# Side-chain preferences of a minibinder against a bacterial primase/polymerase domain

The target is a bacterial protein containing a bifunctional DNA primase/polymerase N-terminal domain.

Target sequence: MKSFLLNRNNKPIVLWGLIPQGTFFEGKIPEDYRLAVAPSSNMIVIDVDVKDNKNGFNHIPEPLLIELNNTFNYQTKSGGRHYWLVYTGDKTLLNRATKYGIDLRIGHKGNNCGGYVKYYHDKDIRECIHLINDSSSQLNKWIETLFT

Starting minibinder, 74 residues: GRQVDASNFRVDAANRVVPVEPSAVDLLARPDERPVHVIAFRAGDEITGFLVLARSRADPERVAVREVEVPRAR

Folding the sequences together gives this model.
Amino acid sequence: MKSFLLNRNNKPIVLWGLIPQGTFFEGKIPEDYRLAVAPSSNMIVIDVDVKDNKNGFNHIPEPLLIELNNTFNYQTKSGGRHYWLVYTGDKTLLNRATKYGIDLRIGHKGNNCGGYVKYYHDKDIRECIHLINDSSSQLNKWIETLFT
Amino acid sequence: GRQVDASNFRVDAANRVVPVEPSAVDLLARPDERPVHVIAFRAGDEITGFLVLARSRADPERVAVREVEVPRAR
């Protein structure tokens, strides 16, 4: 994984694709700046959006949504959710958006720098330890249908 | 230095990560830091590492993001 800052316009303040894996932010976060986290090479983030007359939840089969709700997840500012997973499949996934309001952010792998998400470090702060689960074969098939 | 290992944490029946002793959480940050947000990740039945947001004890406005690897127990 790696982390860096986004400015007030949600733009990275560094050439984030070029920073090495294992490079993490340390310091004070300026006003209106935010942390960004790029997943590790075996991790993905499913970004479900619920704006602009889109509801990404309408495109997730109920058994898979139950599985997604059992991994580390949180609400985004716009009312959607990020779902973090350790991807256990064997396909090369695409870091892209869909027209359904479901986007995928992948980890850096080979020459593909992948993507990143805003890290809402000031939300859901708890004394408990959260858990990123590994993906089931059923969930993998659905992910691969959308992002290969 | 001090290193996390697989025996410091367990996954309970409710699929929650529990420190075996409360002090195990302190292994996830530097002595001069306090872990504030801790996210474990797994492969099968094993915890393989953590993403940690920590704050400086001397200057709580300073944050550090860390990845902590868990070596295999055997």

The site consists largely of target loops, F24–I29 and Y119–N133, together with nonpolar residues such as M1, M43 and F72. The binder's fifth strand pairs with the former stretch and its third strand with the latter.

All structures and binding outcomes here are computed, and none has been checked by experiment. Each trial makes swaps in the incumbent, the best binder so far, and these carry forward only if the calculation favors the result.

## Trial 1: A40G/A43K/E61V/V63P

Binder A40 pairs with the backbone of target H130 and I132, while V63 pairs with target G27 and rests on F25 and I29. Binder E61 touches target K28, and A43 grazes target D134. The calculation strongly disfavors the set and finds no reliable binding arrangement. Proline, lacking an amide hydrogen, may disrupt strand pairing, although glycine could also loosen the third strand.

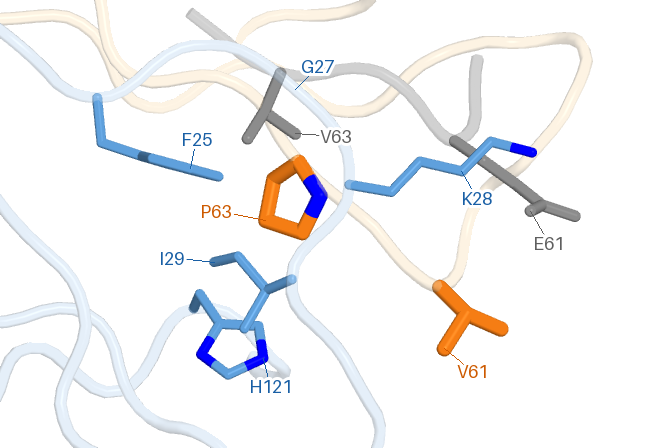
V63P and E61V near target F25, G27, K28 and I29, with old side chains gray, new ones orange and target residues blue. Here and below, any dashes link polar atoms that lie close in one sampled model; the description keeps to bonds found in a majority of the models.

## Trial 2: N15G/V17I/R42S/A43P

Binder R42 lies against target L131 and hydrogen-bonds to I132 and N133. V17 covers target I129 and L131, while binder N15 and A43 make only glancing contacts. Predicted affinity is much lower. Isoleucine keeps the valine's partners, but serine retains only target L131, so lost hydrogen bonds may contribute.

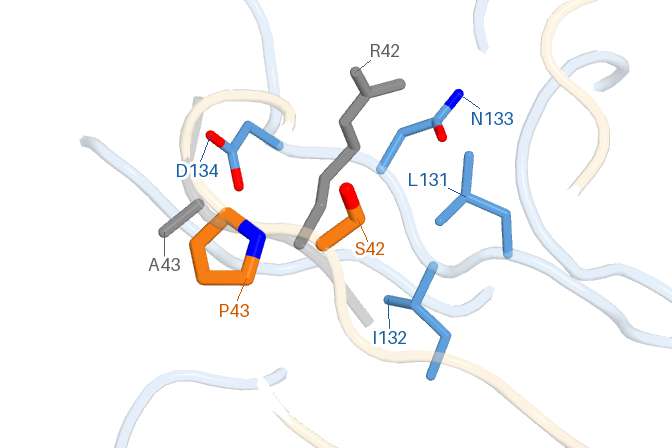
R42S and A43P beside target L131–D134.

## Trial 3: Q3L/L27A/H37F/I47T

Of these binder residues, only H37 has a steady contact, a hydrogen bond to target Y119. The variant is heavily disfavored. Phenylalanine meets target F72 and Y119 but cannot form that bond. Removing nonpolar bulk at binder positions 27 and 47 might also destabilize the fold.

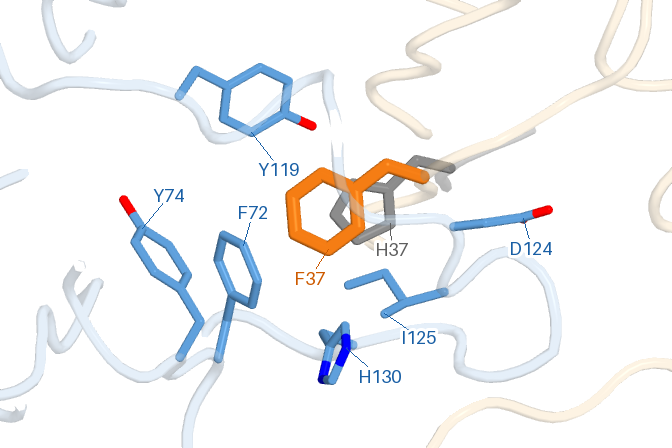
H37F among target F72, Y119, I125 and H130.

## Trial 4: E61D/R62Y

These binder loop residues both touch target K28, and R62 also touches target G27. Predicted affinity is lower. Tyrosine gains a hydrogen bond to target E26, but neither new residue packs firmly against K28, which may outweigh the gain.

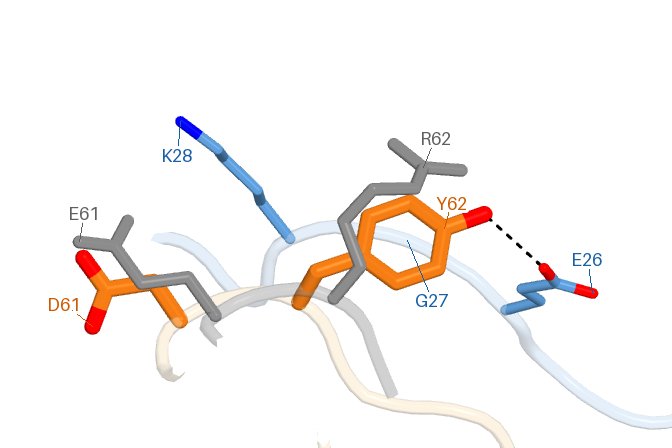
R62Y and E61D beside target E26, G27 and K28.

## Trial 5: V36A/A40V

Binder V36 brushes target I125 and R126, and A40 bonds through its backbone to target H130 and I132. The calculation disfavors the pair by a wide margin. V40 keeps those bonds and adds packing on target I129 and L131, yet binder R42 loses its backbone bond to I132. The extra bulk may displace the strand.

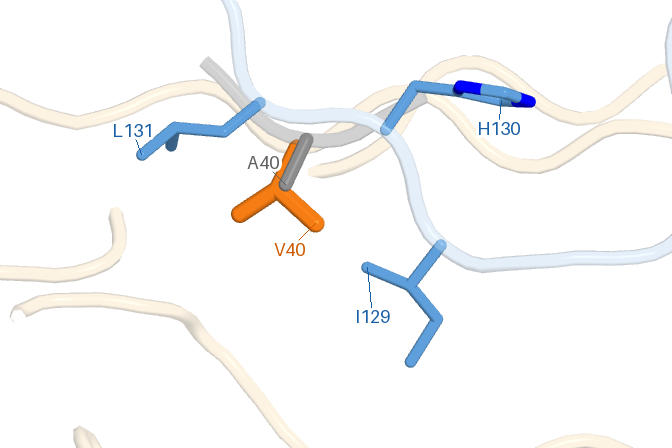
A40V against target I129, H130 and L131.

## Trial 6: F9L/A40P/R55A/D59E

Besides the strand-pairing A40, this trial alters binder F9, which rests on target I129; R55, which skims target H121; and D59, which forms a salt bridge with target K28. Predicted affinity is far lower, and the binder cannot be placed with confidence. Proline in the paired strand is a plausible cause, though it is not tested alone.

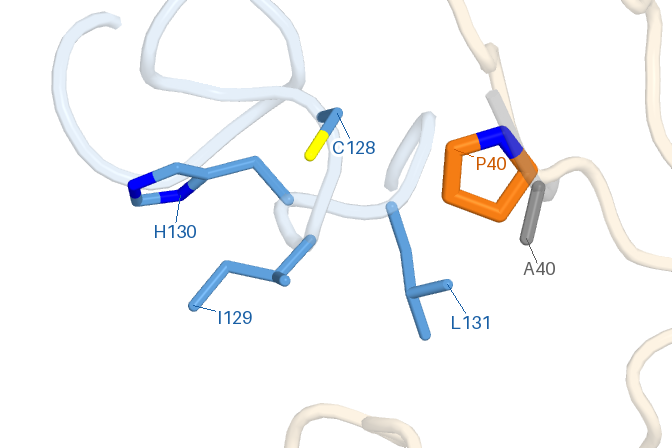
A40P beside target C128–L131.

## Trial 7: A40V/R42H

Binder A40 and R42 together hold the target stretch from H130 to N133. Their replacement is strongly disfavored. Histidine still reaches target L131 and I132, and valine touches I129 and L131, but backbone pairing disappears at binder positions 38, 40 and 42. Side-chain packing seems a poor substitute for it.

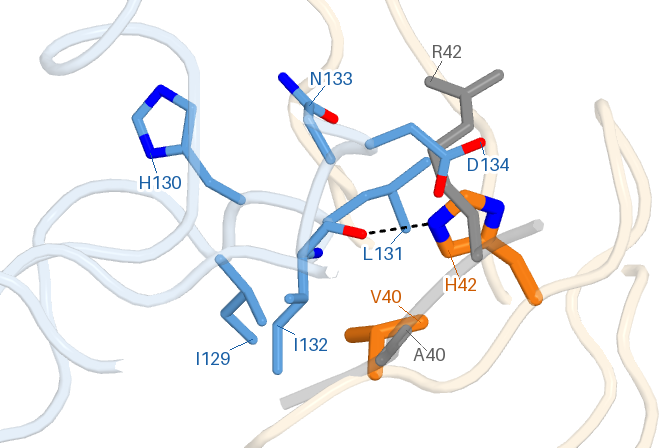
R42H and A40V along target I129–D134.

## Trial 8: H37T/L51I/R62N/V63Q

Binder H37 bonds to target Y119, L51 touches target M1, R62 meets target G27 and K28, and V63 sits on target F25 and I29. The result is a much lower predicted affinity. The first three positions keep those partners, whereas glutamine leaves the nonpolar patch for target H121 while staying paired with G27. Uncovering that patch is probably part of the cost.

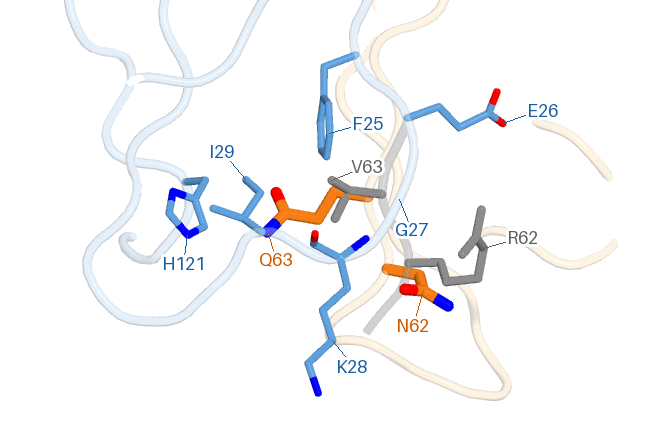
V63Q and R62N near target F25–I29 and H121.

## Trial 9: F41M/E61R

The ring of binder F41 contacts target M1, M43 and I132, and E61 lies against target K28. The calculation disfavors this variant. Methionine keeps only target M43, while arginine gains a backbone bond to I29 but brings positive charge near K28. Reduced packing and repulsion could both matter.

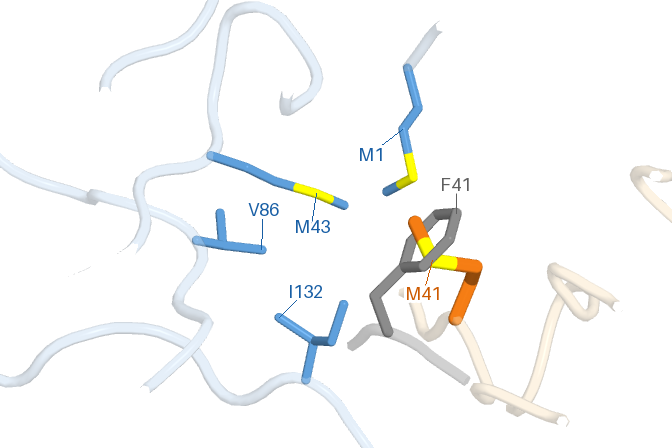
F41M among target M1, M43, V86 and I132.

## Trial 10: A64F/E67K

On the binder's fifth strand, A64 touches target E26, and E67 touches target M1 and F24. Predicted affinity is sharply lower. No dependable complex emerges, so contacts cannot show whether the bulky ring or the charge reversal is responsible.

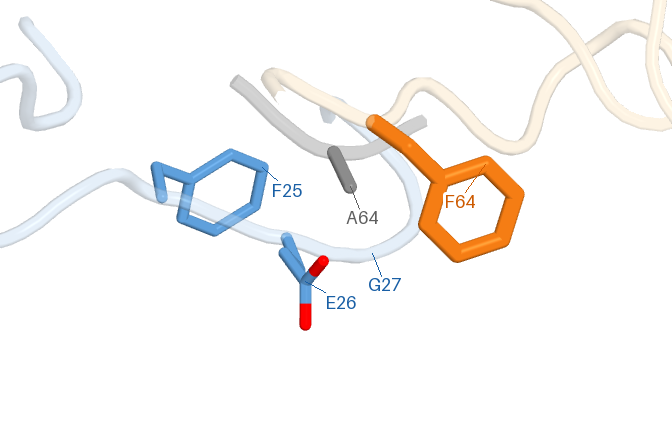
A64F beside target F25, E26 and G27.

## Trial 11: F41W

Binder F41 occupies the nonpolar patch formed by target M1, M43 and I132. The swap is favored by the calculation and gives a new incumbent. Tryptophan keeps the same partners, and its larger ring probably covers them more fully, consistent with methionine's reduced contact in trial 9. Binder I39 loses contact with target H130, as in several disfavored variants, so that loss alone is evidently tolerable.

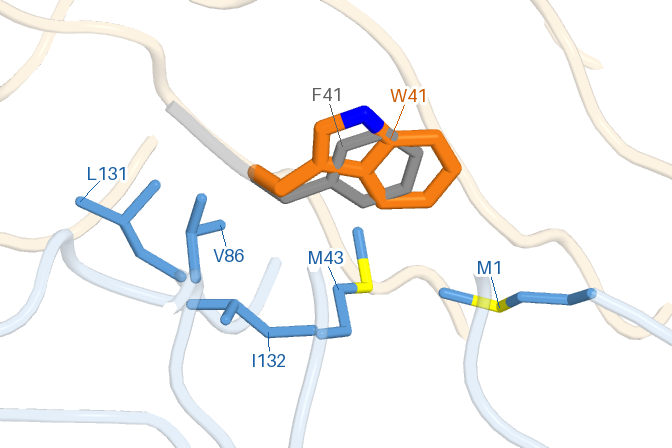
F41W among target M1, M43, V86 and I132.

## Trial 12: A40L

Binder A40 still engages target H130 and I132 through its backbone. With this single swap, predicted affinity is far lower. Leucine preserves the pairing and reaches target I129, but binder N15 and R42 lose their hydrogen bonds to target N133. As with valine, a larger side chain appears to disturb the neighboring interface.

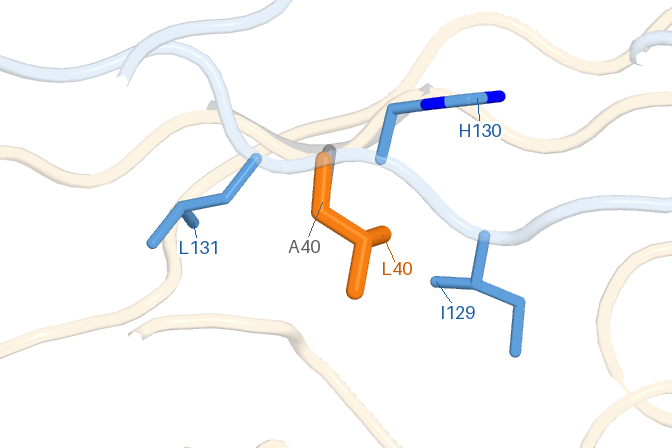
A40L against target I129, H130 and L131.

## Trial 13: Q3R/H37S/I39A/D45G

In the incumbent, H37 bonds to target Y119 and packs among F72, H121, I125 and H130. Binder I39 touches target F72, Y119 and I132, while binder Q3 and D45 have no lasting contact. Predicted affinity is higher, and all four swaps carry forward.

Serine hydrogen-bonds to target Y119 and H121, and alanine retains F72 and I132. Binder R30 gains a salt bridge with target E26, although R42 loses its bonds to target I132 and N133. Smaller side chains may let the third strand settle more comfortably, but no single swap can be credited.

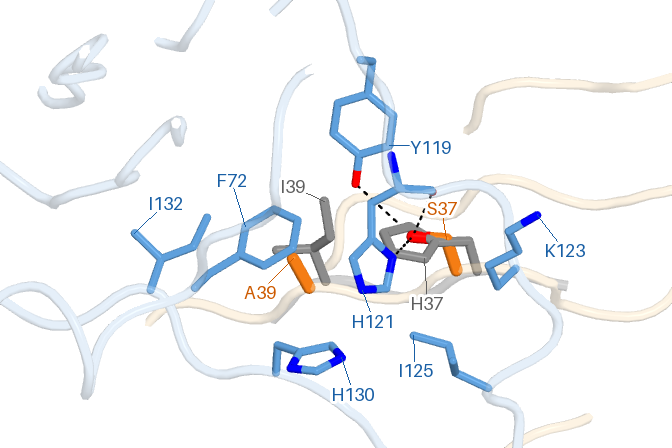
H37S and I39A near target F72, Y119, H121 and I132.

## Trial 14: V38A/E67A

Binder V38 rests on target I129 and pairs with H130, while E67 touches target F24. The calculation favors the pair, and this design becomes the incumbent. A38 now bonds through its backbone to target H121 and contacts I125 and I129, and A67 keeps target F24. Binder V11 and N15 gain contacts with target L131 and N70, respectively. Trimming the valine may reseat the sheet, though removing the glutamate's charge could also help.

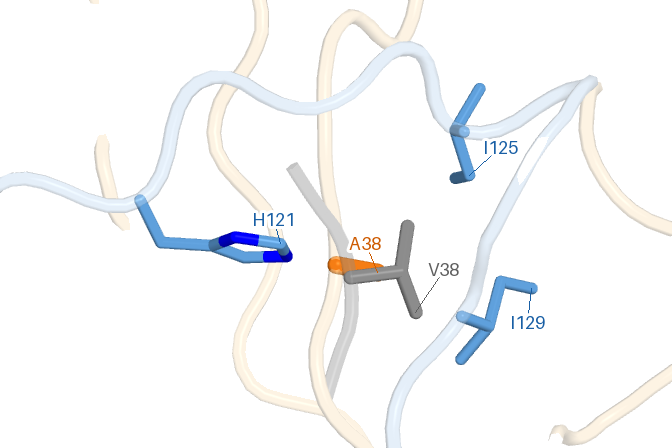
V38A near target H121, I125 and I129.

## Trial 15: R66H

Binder R66 forms a salt bridge with target E26. Predicted affinity is essentially unchanged, and the incumbent keeps arginine. Histidine makes no steady contact, suggesting that the bridge adds little, perhaps because binder R30 also pairs with target E26.

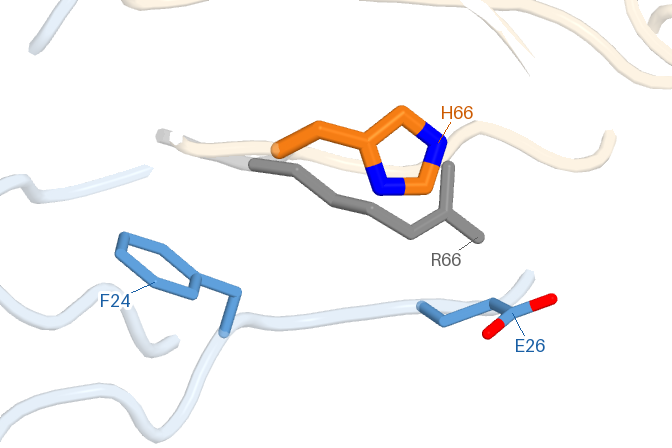
R66H near target F24 and E26.

## Trial 16: A38D/A40P

Binder A38 bonds to target H121 and nestles against I125 and I129, while A40 pairs with target H130 and I132. The combination is strongly disfavored. Aspartate trades the alanine's contacts for a salt bridge with target R126, and proline loses the backbone bond to H130. The new bridge probably cannot repay the lost packing and pairing.

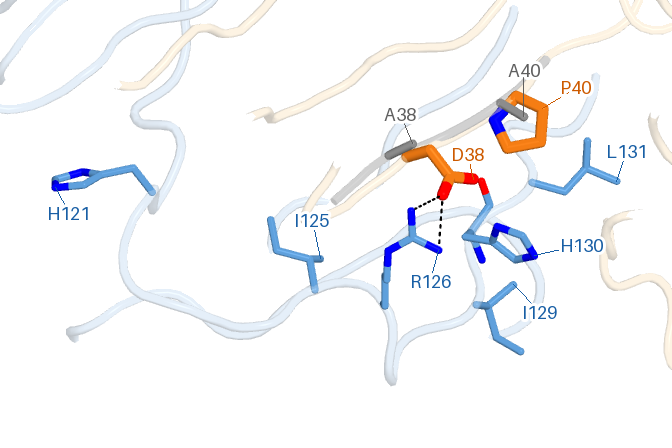
A40P and A38D near target H121, R126, I129 and H130.

## Trial 17: A39M/L51V

Binder A39 touches target F72 and I132, and L51 touches target M1 and Y119. Predicted affinity comes out lower. Methionine extends to target M1, W84 and Y119, while valine exchanges Y119 for F24. Binder W41 loses target M1, which suggests that the longer side chain at 39 competes with the tryptophan for space.

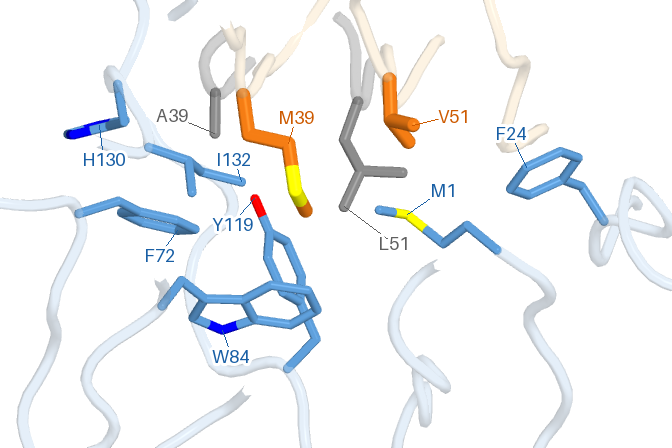
A39M and L51V among target M1, F24, F72, W84 and Y119.

## Trial 18: R16F/S37P/V63F/R66Y

Binder R16 touches target C128, S37 touches target D122, V63 covers target F25 and I29, and R66 bridges to target E26. The calculation heavily disfavors this set. F63 loses target F25 and meets H121, P37 shifts to target I129, and the binder's helix loses contacts with target I125 and R126. An oversized ring and a strand-distorting proline are both plausible causes.

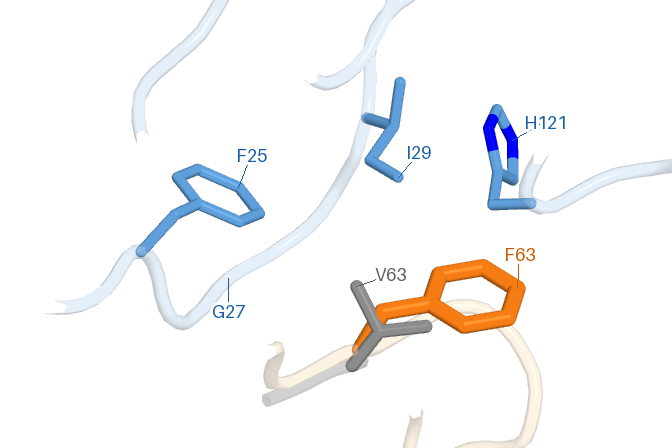
V63F among target F25, G27, I29 and H121.

## Trial 19: N15G/P35V/S37R/A67F

Binder N15 hydrogen-bonds to target N70 and N133, while binder P35, S37 and A67 touch target I125, D122 and F24, respectively. The variant is disfavored. Arginine reaches target F72, Y119, Y120 and I125, and phenylalanine adds M1, but glycine and valine scarcely meet the target. Losing the asparagine's bonds and the salt bridge from binder D26 to target R126 may outweigh the gains.

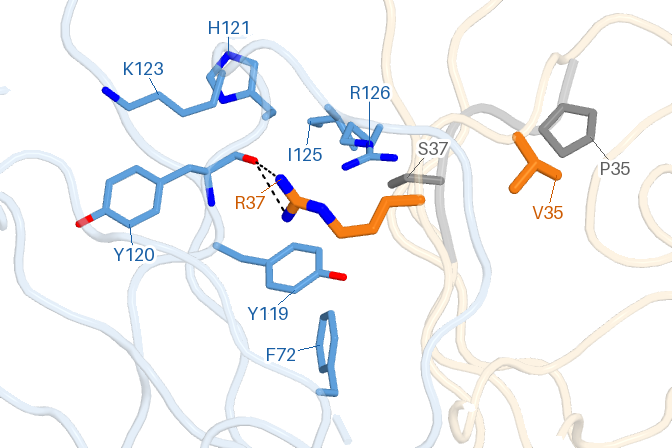
S37R and P35V near target F72, Y119, I125 and R126.

## The resulting design and what the target favors

The best design is that of trial 14. It carries Q3R/H37S/V38A/I39A/F41W/D45G/E67A, has a confidently modelled interface, and has much higher predicted affinity than the start.

Final sequence: GRRVDASNFRVDAANRVVPVEPSAVDLLARPDERPVSAAAWRAGGEITGFLVLARSRADPERVAVRAVEVPRAR

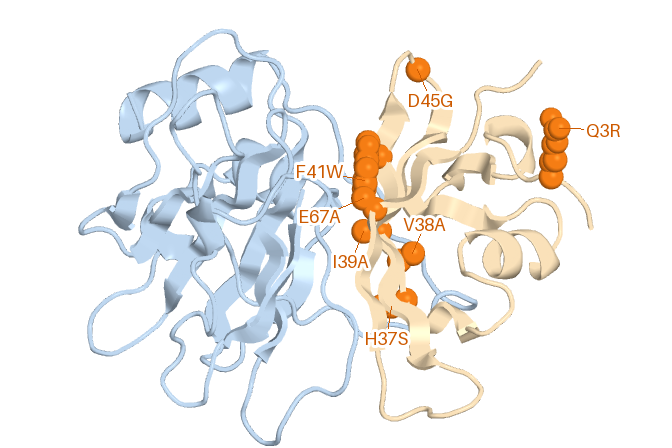
The final complex, with the target pale blue, the binder pale orange and side chains that differ from the start as orange spheres.

The predictions favor a binder that pairs backbone to backbone with both target stretches: position 40 with target H130 and I132, and positions 63 and 65 with target G27 and F25. Single swaps give the clearest side-chain preferences. Position 41 favors tryptophan over phenylalanine against target M1, M43 and I132, whereas position 40 favors alanine over leucine. Every other replacement of A40 also belongs to a strongly disfavored variant.

Combined swaps suggest small residues at binder positions 37–39, alanine at 67, and a compact nonpolar valine at 63 against target F25 and I29. Around this core, the favored design has N15 bonding to target N70 and N133, and D26, R30 and E61 complementing the charges of target R126, E26 and K28. The salt bridge from binder R66 appears dispensable.

The predictions argue against introducing proline into the paired strands, adding bulk at binder position 39 or 40, placing a polar or large residue at 63, or putting positive charge beside target K28. Extra side-chain contacts seem to help little when they unsettle the neighboring strand pairing and packing.